# An antibody Fv against a MoaD/ThiS family protein

The starting design is an antibody Fv that sits across strands, loops and a short helical stretch of a MoaD/ThiS family protein from Methanohalophilus. The structures described here, and every verdict on whether binding strengthens, weakens or holds, come from computation rather than measurement.

Target sequence: MAAKKVRLFANVREKAGTSEIEVNGDTVSEILDEIIAKYPNLEELIFEDGKKLRGYINILINGENIQHIEGTDSTITEKDEVAIFPPVSGG

Starting design: VH: QVQLVQSGAEVKKPGASVKVSCKAFGYDFTLYSMHWVRQAPGQGLEWVGWINPRRDIIRYAQKFQGRVTMTRDTSISTAYMELSRLRSDDTAVYYCARDNLDSPSAFESWGQGTMVTVSS VL: DIQMTQSPSSVSASVGDRVTIACQASQYIYYNLNWYQQRPGKAPQLLIYAANYLGSGVPSRFSGSGSGTDFTLTINSLQPEDFATYYCQQSLSLPLTFGGGTKLEIK

The predicted pose of the binder on its target:
Amino acid sequence: MAAKKVRLFANVREKAGTSEIEVNGDTVSEILDEIIAKYPNLEELIFEDGKKLRGYINILINGENIQHIEGTDSTITEKDEVAIFPPVSGG
Amino acid sequence: QVQLVQSGAEVKKPGASVKVSCKAFGYDFTLYSMHWVRQAPGQGLEWVGWINPRRDIIRYAQKFQGRVTMTRDTSISTAYMELSRLRSDDTAVYYCARDNLDSPSAFESWGQGTMVTVSS
Amino acid sequence: DIQMTQSPSSVSASVGDRVTIACQASQYIYYNLNWYQQRPGKAPQLLIYAANYLGSGVPSRFSGSGSGTDFTLTINSLQPEDFATYYCQQSLSLPLTFGGGTKLEIK
């Protein structure tokens, strides 16, 4: 599995301590699992109880919201640019 | 820089079809969705649908279901929107638009627009 | 579908004025709200994304605020080039939907 580049914004970036990370995975679900494994403090920010994405979290593949595609089953290649957008200010 | 160049204006009779093209420059066309938005003269903006490069997922606004087909040809970086059984109220400027990587589902790149006129 | 209601539908103002434009969503959309400027005969141009982030190259006299269902675009110190039509757009769910527009005219 080749690493995928994930950009982090706003309070997700602040809580991770970096604006960009590399994780392995071929789907959004897989990269999220690895993000949480590397940065456990992000779990409560990104997920509700039971591994459901919080409604205010946008995950984008090349600017397209995954809920417009296949949700967390959406596939990701090495060329893709993934972003995690939390709530704007005050998150 | 990202640039979207659309085909020229069309005049059609009711009942005909029109196919508008949108040629993309300055980015990897295979990675980004293409959206289509129309604007009737003196009116607001209306989303028609989009085609996503992931498994060629396509969604249309309900009012266009059955009359619109969106396709792409990645060998020439071109997206197409075809609208059939045209009516006079399909008269509008049709835009292609691409999402920006840094903007949650926002259209930073737009084509110049293609005027489609449907008149008897 | 999520309906977007803009107000006012038109406004007359002078260069140097401060103008606010409102946009209301029929459902909770969090921060998933974009603003566009459209000059006559031109394609729309992105002004604000995610409720309050400035688009690339957009002057700082433009600002966005709001979340949930109520959003505002503010233009401070209007310039001659700002006389145009402004649209909000929700980005939460398909179909993507736009407000009816607000035409800003010179007084």

Residues are numbered sequentially along each chain, not by an antibody convention. The heavy chain surrounds the target's N62–E64 loop, and its CDR-H3 reaches onto the strand surface at target L60 and F85. Salt bridges join heavy-chain D28, R54, R55 and D102 to target K79, D80, E70 and R7, respectively. Light-chain Y30, Y31 and N32 cover the region around target Y56, N58 and P86, while heavy-chain W50 and light-chain L92 and L94 meet at target H68.

Each trial alters the parent sequence, meaning the best design so far, and is compared with it.

## 1. Heavy-chain F to L at position 107

Substituting F to L at heavy-chain position 107 is expected to reduce affinity greatly. F107, in CDR-H3, makes no lasting contact with the target, and the variant cannot be placed on the target reliably, so contacts do not explain the loss. The aromatic ring may support the loop or the pairing of the two chains in a way that the smaller leucine cannot. The parent keeps F107.

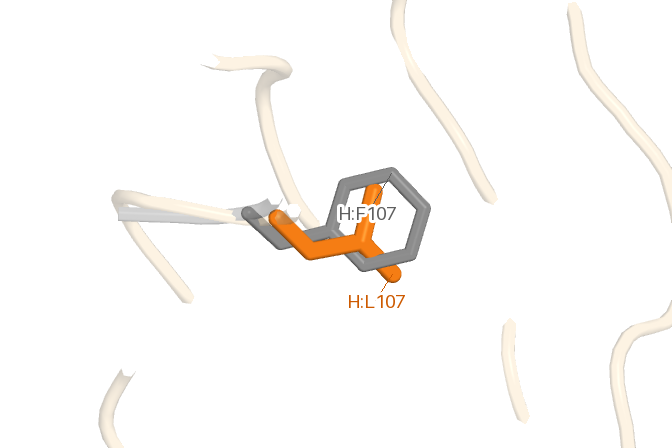
Heavy-chain F to L at position 107 is overlaid on the parent's pose, with the old side chain gray and the new one orange; target residues, blue in close-ups, are too distant to appear here. Dashes in these pictures mark polar contacts in a single prediction; the text counts only contacts that most of the models share.

## 2. Heavy-chain L to R at position 31

The substitution L to R at heavy-chain position 31 is expected to reduce affinity. In CDR-H1, L31 hydrogen-bonds through its backbone to target N62 and rests against target K79. The variant's binding mode is uncertain, but leucine plausibly suits the hydrocarbon stem of that lysine better than another long, positive side chain does. Leucine stays.

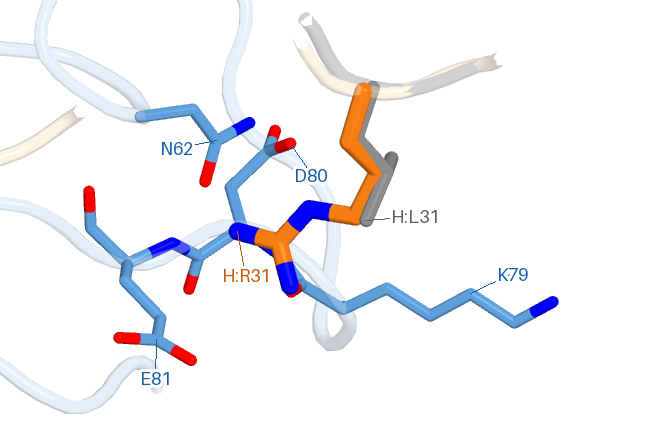
Heavy-chain L to R at position 31 is overlaid on the parent's pose beside target N62, K79, D80 and E81.

## 3. Heavy-chain R to L at position 59 and P to F at position 104

Together, the heavy-chain substitutions R to L at position 59 and P to F at position 104 are expected to reduce affinity. R59 in CDR-H2 only grazes target H68, whereas P104 in CDR-H3 lies against target L60 and F85. No dependable complex emerges for the variant. Phenylalanine could crowd that hydrophobic patch or reshape the loop, but the loss of the arginine could equally be responsible. Neither substitution is kept.

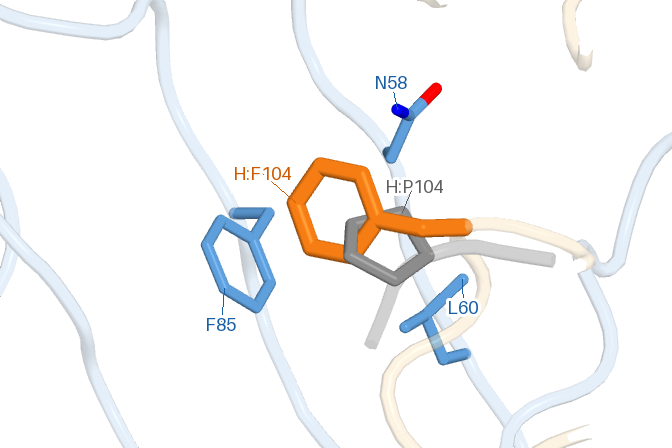
Heavy-chain P to F at position 104 is laid onto the parent's pose with target N58, L60 and F85.

## 4. Light-chain Y to D at position 49

Changing Y to D at light-chain position 49 is expected to reduce affinity sharply. This framework tyrosine makes only marginal contact with target F85, and the variant has no well-defined position on the target. Aspartate may be poorly solvated beside the phenylalanine, or the tyrosine may brace neighboring binder loops. The parent is unchanged.

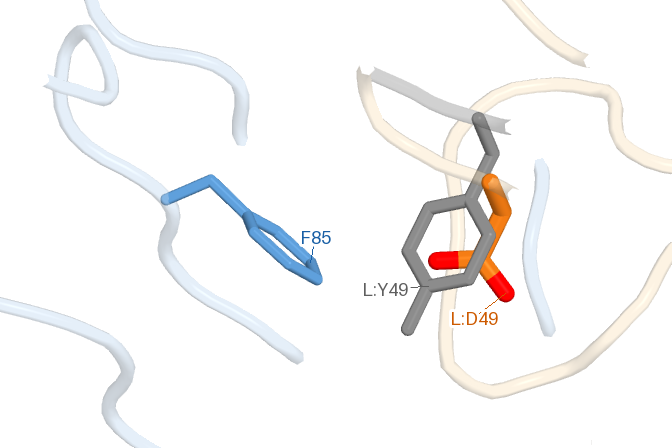
Light-chain Y to D at position 49 is shown with target F85.

## 5. Heavy-chain S to G at position 103

At heavy-chain position 103, S to G is expected to reduce affinity by a wide margin. S103 brushes target L60 and G63, contacts that seem too light to account for the result, and the variant's placement is unresolved. Because glycine allows many more backbone conformations, a loosened CDR-H3 is one possible cause. Serine is retained.

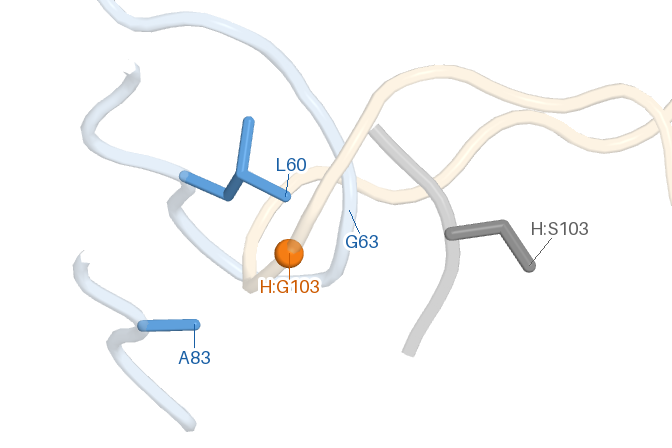
Heavy-chain S to G at position 103 is superimposed on the parent's pose near target L60, G63 and A83.

## 6. Heavy-chain L to A and light-chain Y to W, each at position 31

Combining L to A at heavy-chain position 31 with Y to W at light-chain position 31 is expected to reduce affinity severely. Light-chain Y31 nestles against target Y56, N58, P86 and P87, and it hydrogen-bonds to N58 and to the backbone of Y56, F85 and P86. Tryptophan is larger and lacks the hydroxyl, so it may fit this site poorly. Alanine, meanwhile, offers target K79 less surface than heavy-chain L31 does. With no trustworthy model of the complex, and both changes made at once, the loss cannot be assigned to either. Both are discarded.

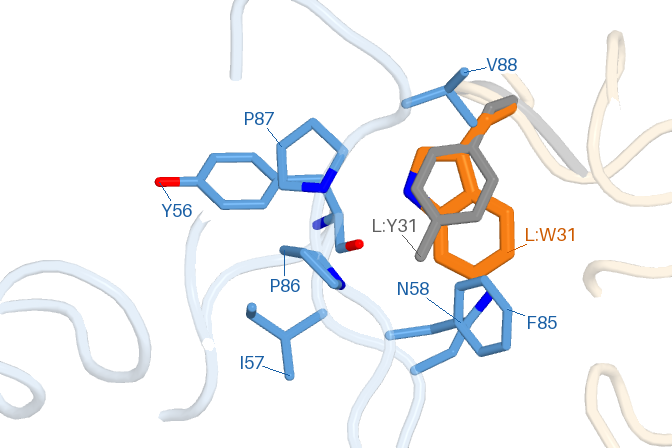
Light-chain Y to W at position 31 is overlaid on the parent's pose among target Y56 to N58 and F85 to V88.

## 7. Heavy-chain D to T at position 99

Substituting D to T at heavy-chain position 99 is expected to enhance affinity greatly. In CDR-H3, D99 lies against target G63 with its negative charge close to that of target E64. T99 instead hydrogen-bonds to E64 and to the backbone of G63. The likely explanation is that a neutral hydroxyl both removes the repulsion and supplies a donor where the target presents acceptors. This variant becomes the parent sequence.

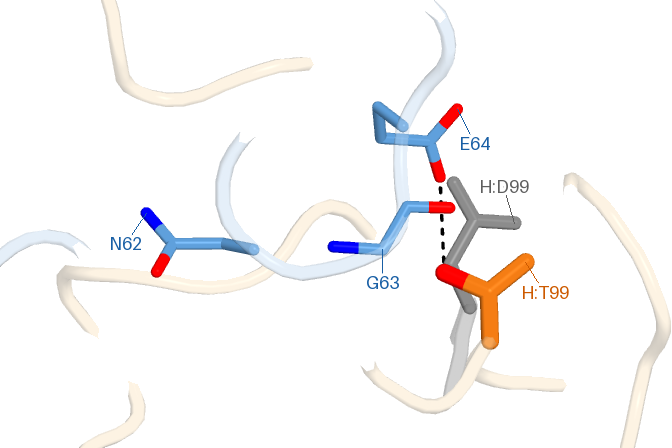
Heavy-chain D to T at position 99 is shown beside target N62, G63 and E64.

## 8. Heavy-chain L to R at position 31

On the parent carrying heavy-chain T99, L to R at heavy-chain position 31 is again expected to reduce affinity. This time the contacts can be read. R31 keeps the backbone hydrogen bond to target N62, leans on that residue, hydrogen-bonds to the backbone of target K79 and forms a salt bridge with target E81. Light-chain S91 also gains a backbone hydrogen bond to target H68.

These additions do not explain a loss. They may fail to repay the cost of desolvating and ordering an arginine and of giving up leucine's nonpolar contact with K79. The parent keeps leucine.

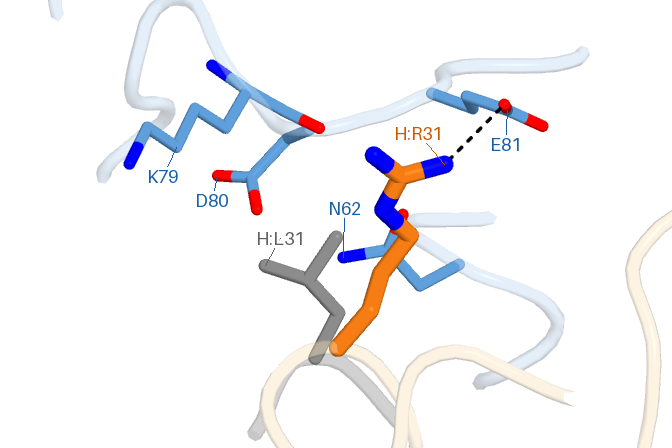
Heavy-chain L to R at position 31 appears with target N62, K79, D80 and E81.

## 9. Light-chain N to D at position 52

The change N to D at light-chain position 52 is expected to leave affinity about the same. N52 in CDR-L2 skims target V88, while D52 hydrogen-bonds to target S89 and the backbone of G91. Heavy-chain P104 also picks up contact with target N58. Hydrogen bonds to the target's probably mobile tail may be worth little more than the bonds to water that they replace. The substitution is not adopted.

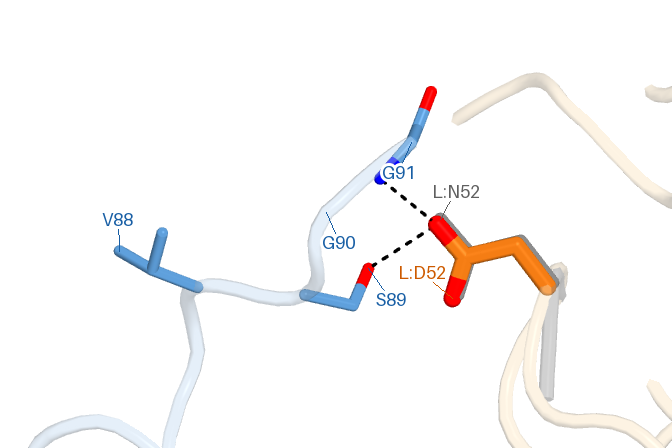
Light-chain N to D at position 52 is shown alongside target V88, S89, G90 and G91.

## 10. Heavy-chain S to G at position 105 and light-chain N to I at position 52

Pairing S to G at heavy-chain position 105 with N to I at light-chain position 52 is expected to enhance affinity. S105 in CDR-H3 lightly contacts target G63, E64, N65 and H68, whereas G105 has no persistent partner. Light-chain I52 settles against target V88, as does light-chain Y31. A branched hydrocarbon is a natural match for valine, although removing the serine side chain could also ease the fit of CDR-H3. The trial does not separate these effects, and both substitutions enter the parent sequence.

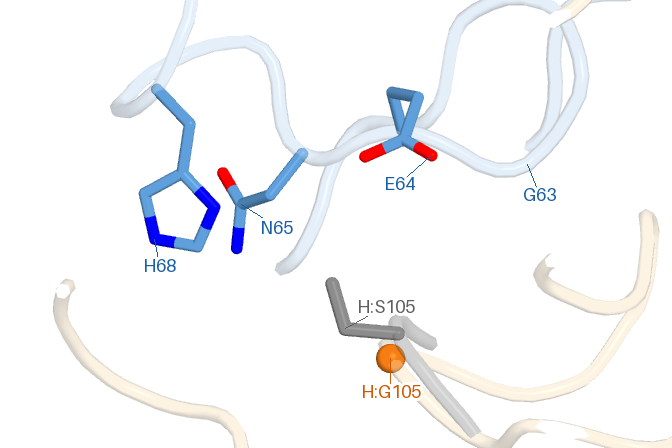
Heavy-chain S to G at position 105 is shown near target G63, E64, N65 and H68.

## 11. Light-chain S to Y at position 93

With S to Y at light-chain position 93, affinity is expected to stay roughly level. Serine and tyrosine alike make only glancing contact with target H68, suggesting that this CDR-L3 position gives a larger side chain little to engage. The parent retains S93.

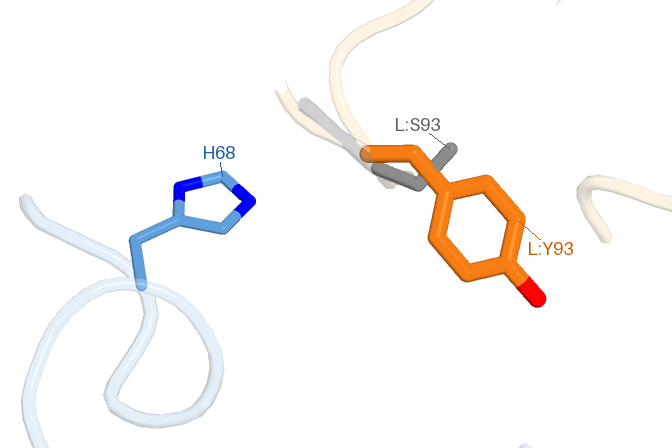
Light-chain S to Y at position 93 appears next to target H68.

## 12. Light-chain L to G at position 94

Changing L to G at light-chain position 94 is expected to reduce affinity strongly. L94 presses against target H68, and G94 exchanges that contact for a backbone hydrogen bond to the same residue. The bond apparently cannot replace a nonpolar cover for the histidine ring, and glycine may also make CDR-L3 more flexible. Leucine remains.

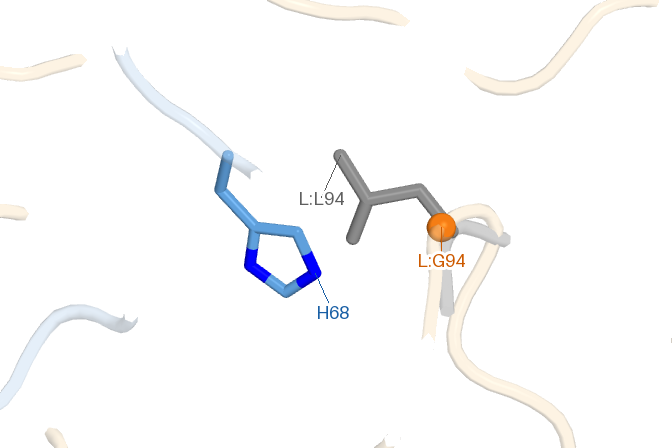
Light-chain L to G at position 94 is shown with target H68.

## 13. Light-chain A to W at position 50

The substitution A to W at light-chain position 50 is expected to reduce affinity. A50 in CDR-L2 scarcely reaches target V88, whereas W50 lies against target N58 and F85. At the same time, light-chain Y31 loses its hydrogen bonds to target N58 and the backbone of Y56, and heavy-chain L101 shifts from target N62 to R7 and A83. The indole seems to make its contacts at the expense of a better arrangement next door. Alanine is kept.

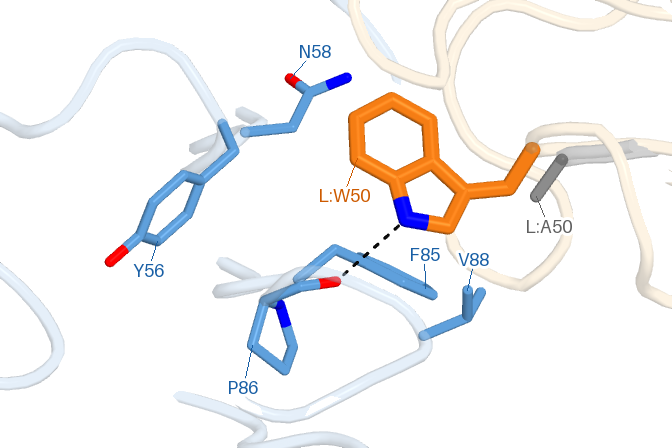
Light-chain A to W at position 50 is shown among target Y56, N58, F85, P86 and V88.

## 14. Light-chain S to R at position 93

At light-chain position 93, S to R is expected to make little difference to affinity. Like serine, arginine stays at the fringe of target H68, and a new contact between heavy-chain W50 and target I69 brings no evident gain. Taken with the tyrosine result, this suggests a position tolerant of both bulk and positive charge. The parent is unchanged.

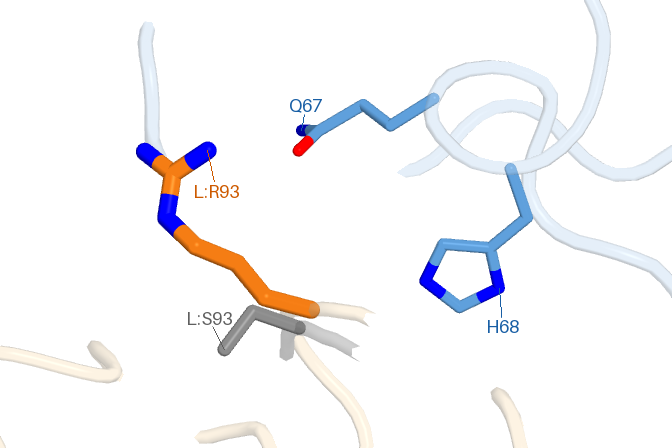
Light-chain S to R at position 93 appears beside target Q67 and H68.

## 15. Heavy-chain T to D at position 99

Substituting T to D at heavy-chain position 99 is expected to reduce affinity greatly. In the parent, T99 rests on target E64 and hydrogen-bonds to it and to the backbone of target G63. With aspartate restored, the complex can no longer be modelled with confidence. The result mirrors trial 7 and supports the inference that a carboxylate here conflicts with E64. Threonine stays.

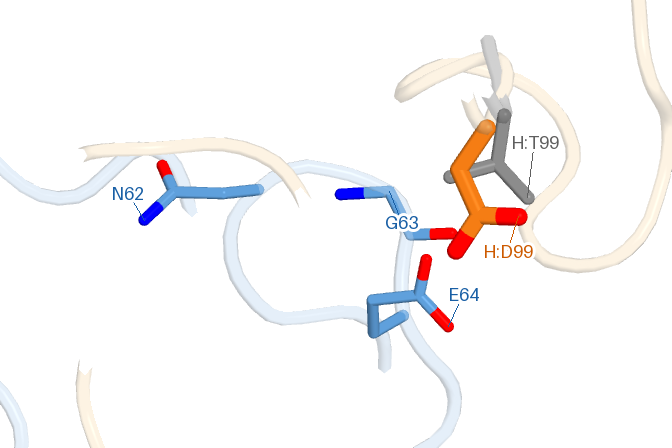
Heavy-chain T to D at position 99 is laid onto the parent's pose with target N62, G63 and E64.

## 16. Heavy-chain S to D at position 33 and P to G at position 104

The heavy-chain substitutions S to D at position 33 and P to G at position 104 are together expected to leave affinity roughly unchanged. In CDR-H1, D33 keeps serine's contact with target E64 but brings a like charge near it. P104 rests on target N58 and F85 in this parent, whereas G104 only grazes L60 and F85.

Elsewhere in the heavy chain, T99 loses its hydrogen bond to target E64 but gains contact with G63, and L101 gains target R7 and F9. Heavy-chain I57 and D102 lose contact with target I69 and F9, respectively. The contacts do not readily explain the neutral outcome, which may reflect offsetting effects. Neither substitution is carried forward.

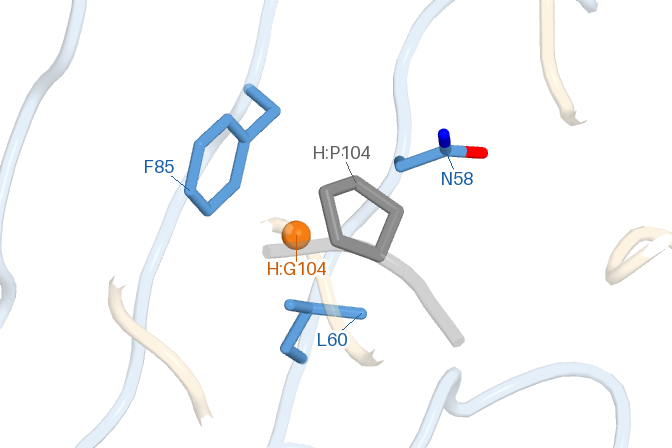
Heavy-chain P to G at position 104 is shown with target N58, L60 and F85.

## 17. Heavy-chain R to H at position 55

Changing R to H at heavy-chain position 55 is expected to enhance affinity. R55 in CDR-H2 forms a salt bridge with target E70, whereas H55 tucks against target I61 and I69 and hydrogen-bonds to the backbone of T75. Heavy-chain Y32 gains a hydrogen bond to target E81, and heavy-chain R54 gains close contact with target D80. Heavy-chain L101 trades target N62 for R7, while heavy-chain D102 loses target F9.

A compact ring that can both cover nonpolar side chains and bond to backbone appears to suit this site better than a flexible ion pair does. The substitution is kept.

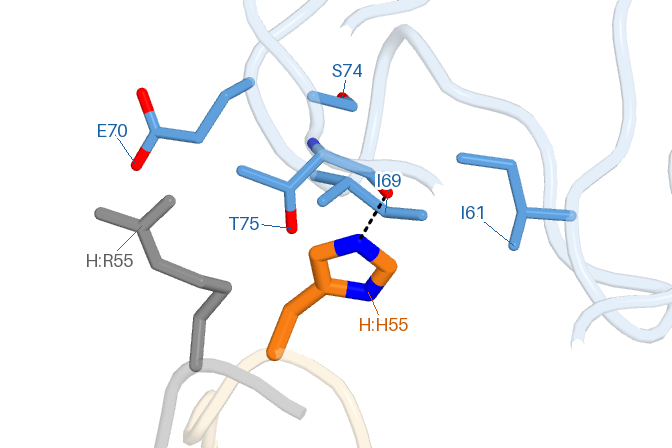
Heavy-chain R to H at position 55 is shown among target I61, I69, E70, S74 and T75.

## The resulting design

The best design carries heavy-chain R to H at position 55, D to T at position 99 and S to G at position 105, together with light-chain N to I at position 52. Its interface is modelled with confidence, and its predicted affinity is far greater than that of the starting design.

Final design: VH: QVQLVQSGAEVKKPGASVKVSCKAFGYDFTLYSMHWVRQAPGQGLEWVGWINPRHDIIRYAQKFQGRVTMTRDTSISTAYMELSRLRSDDTAVYYCARTNLDSPGAFESWGQGTMVTVSS VL: DIQMTQSPSSVSASVGDRVTIACQASQYIYYNLNWYQQRPGKAPQLLIYAAIYLGSGVPSRFSGSGSGTDFTLTINSLQPEDFATYYCQQSLSLPLTFGGGTKLEIK

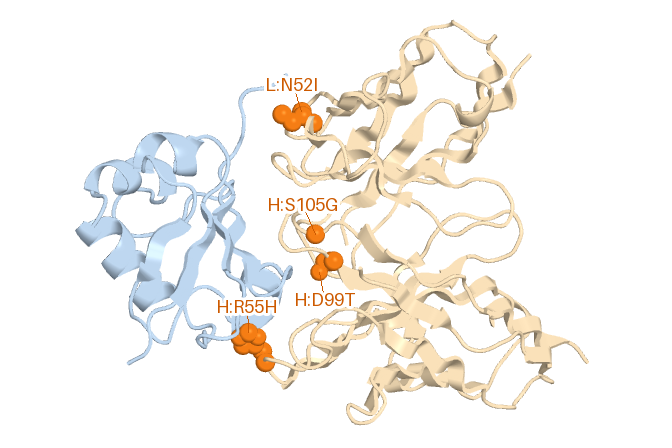
The whole final complex is shown with the target pale blue, the binder pale orange and the side chains that differ from the start as orange spheres.

## What this target wants from a binder

The predictions most clearly favor a small, neutral hydrogen-bonding residue, threonine, at heavy-chain position 99, facing target G63 and E64. They also favor histidine over arginine at heavy-chain position 55 beside target I61 and I69, leucine at light-chain position 94 against target H68, and leucine over arginine at heavy-chain position 31 beside target K79. Light-chain I52 against target V88 and heavy-chain G105 are supported only as a pair.

The modelled interface also rests on the ring and hydrogen bonds of light-chain Y31, on heavy-chain W50 against target H68, and on salt bridges from heavy-chain R54 and D102 to target D80 and R7, although no trial isolates these residues. Light-chain position 93 accepts serine, tyrosine or arginine about equally.

The predictions disfavor aspartate at heavy-chain position 99 and a bulky ring at light-chain position 50. They also favor preserving heavy-chain S103 and F107 and light-chain Y49, which may shape the binding site despite having little or no contact with the target. Across this surface, they tend to prefer side chains that fit the existing arrangement over new contacts made at its expense.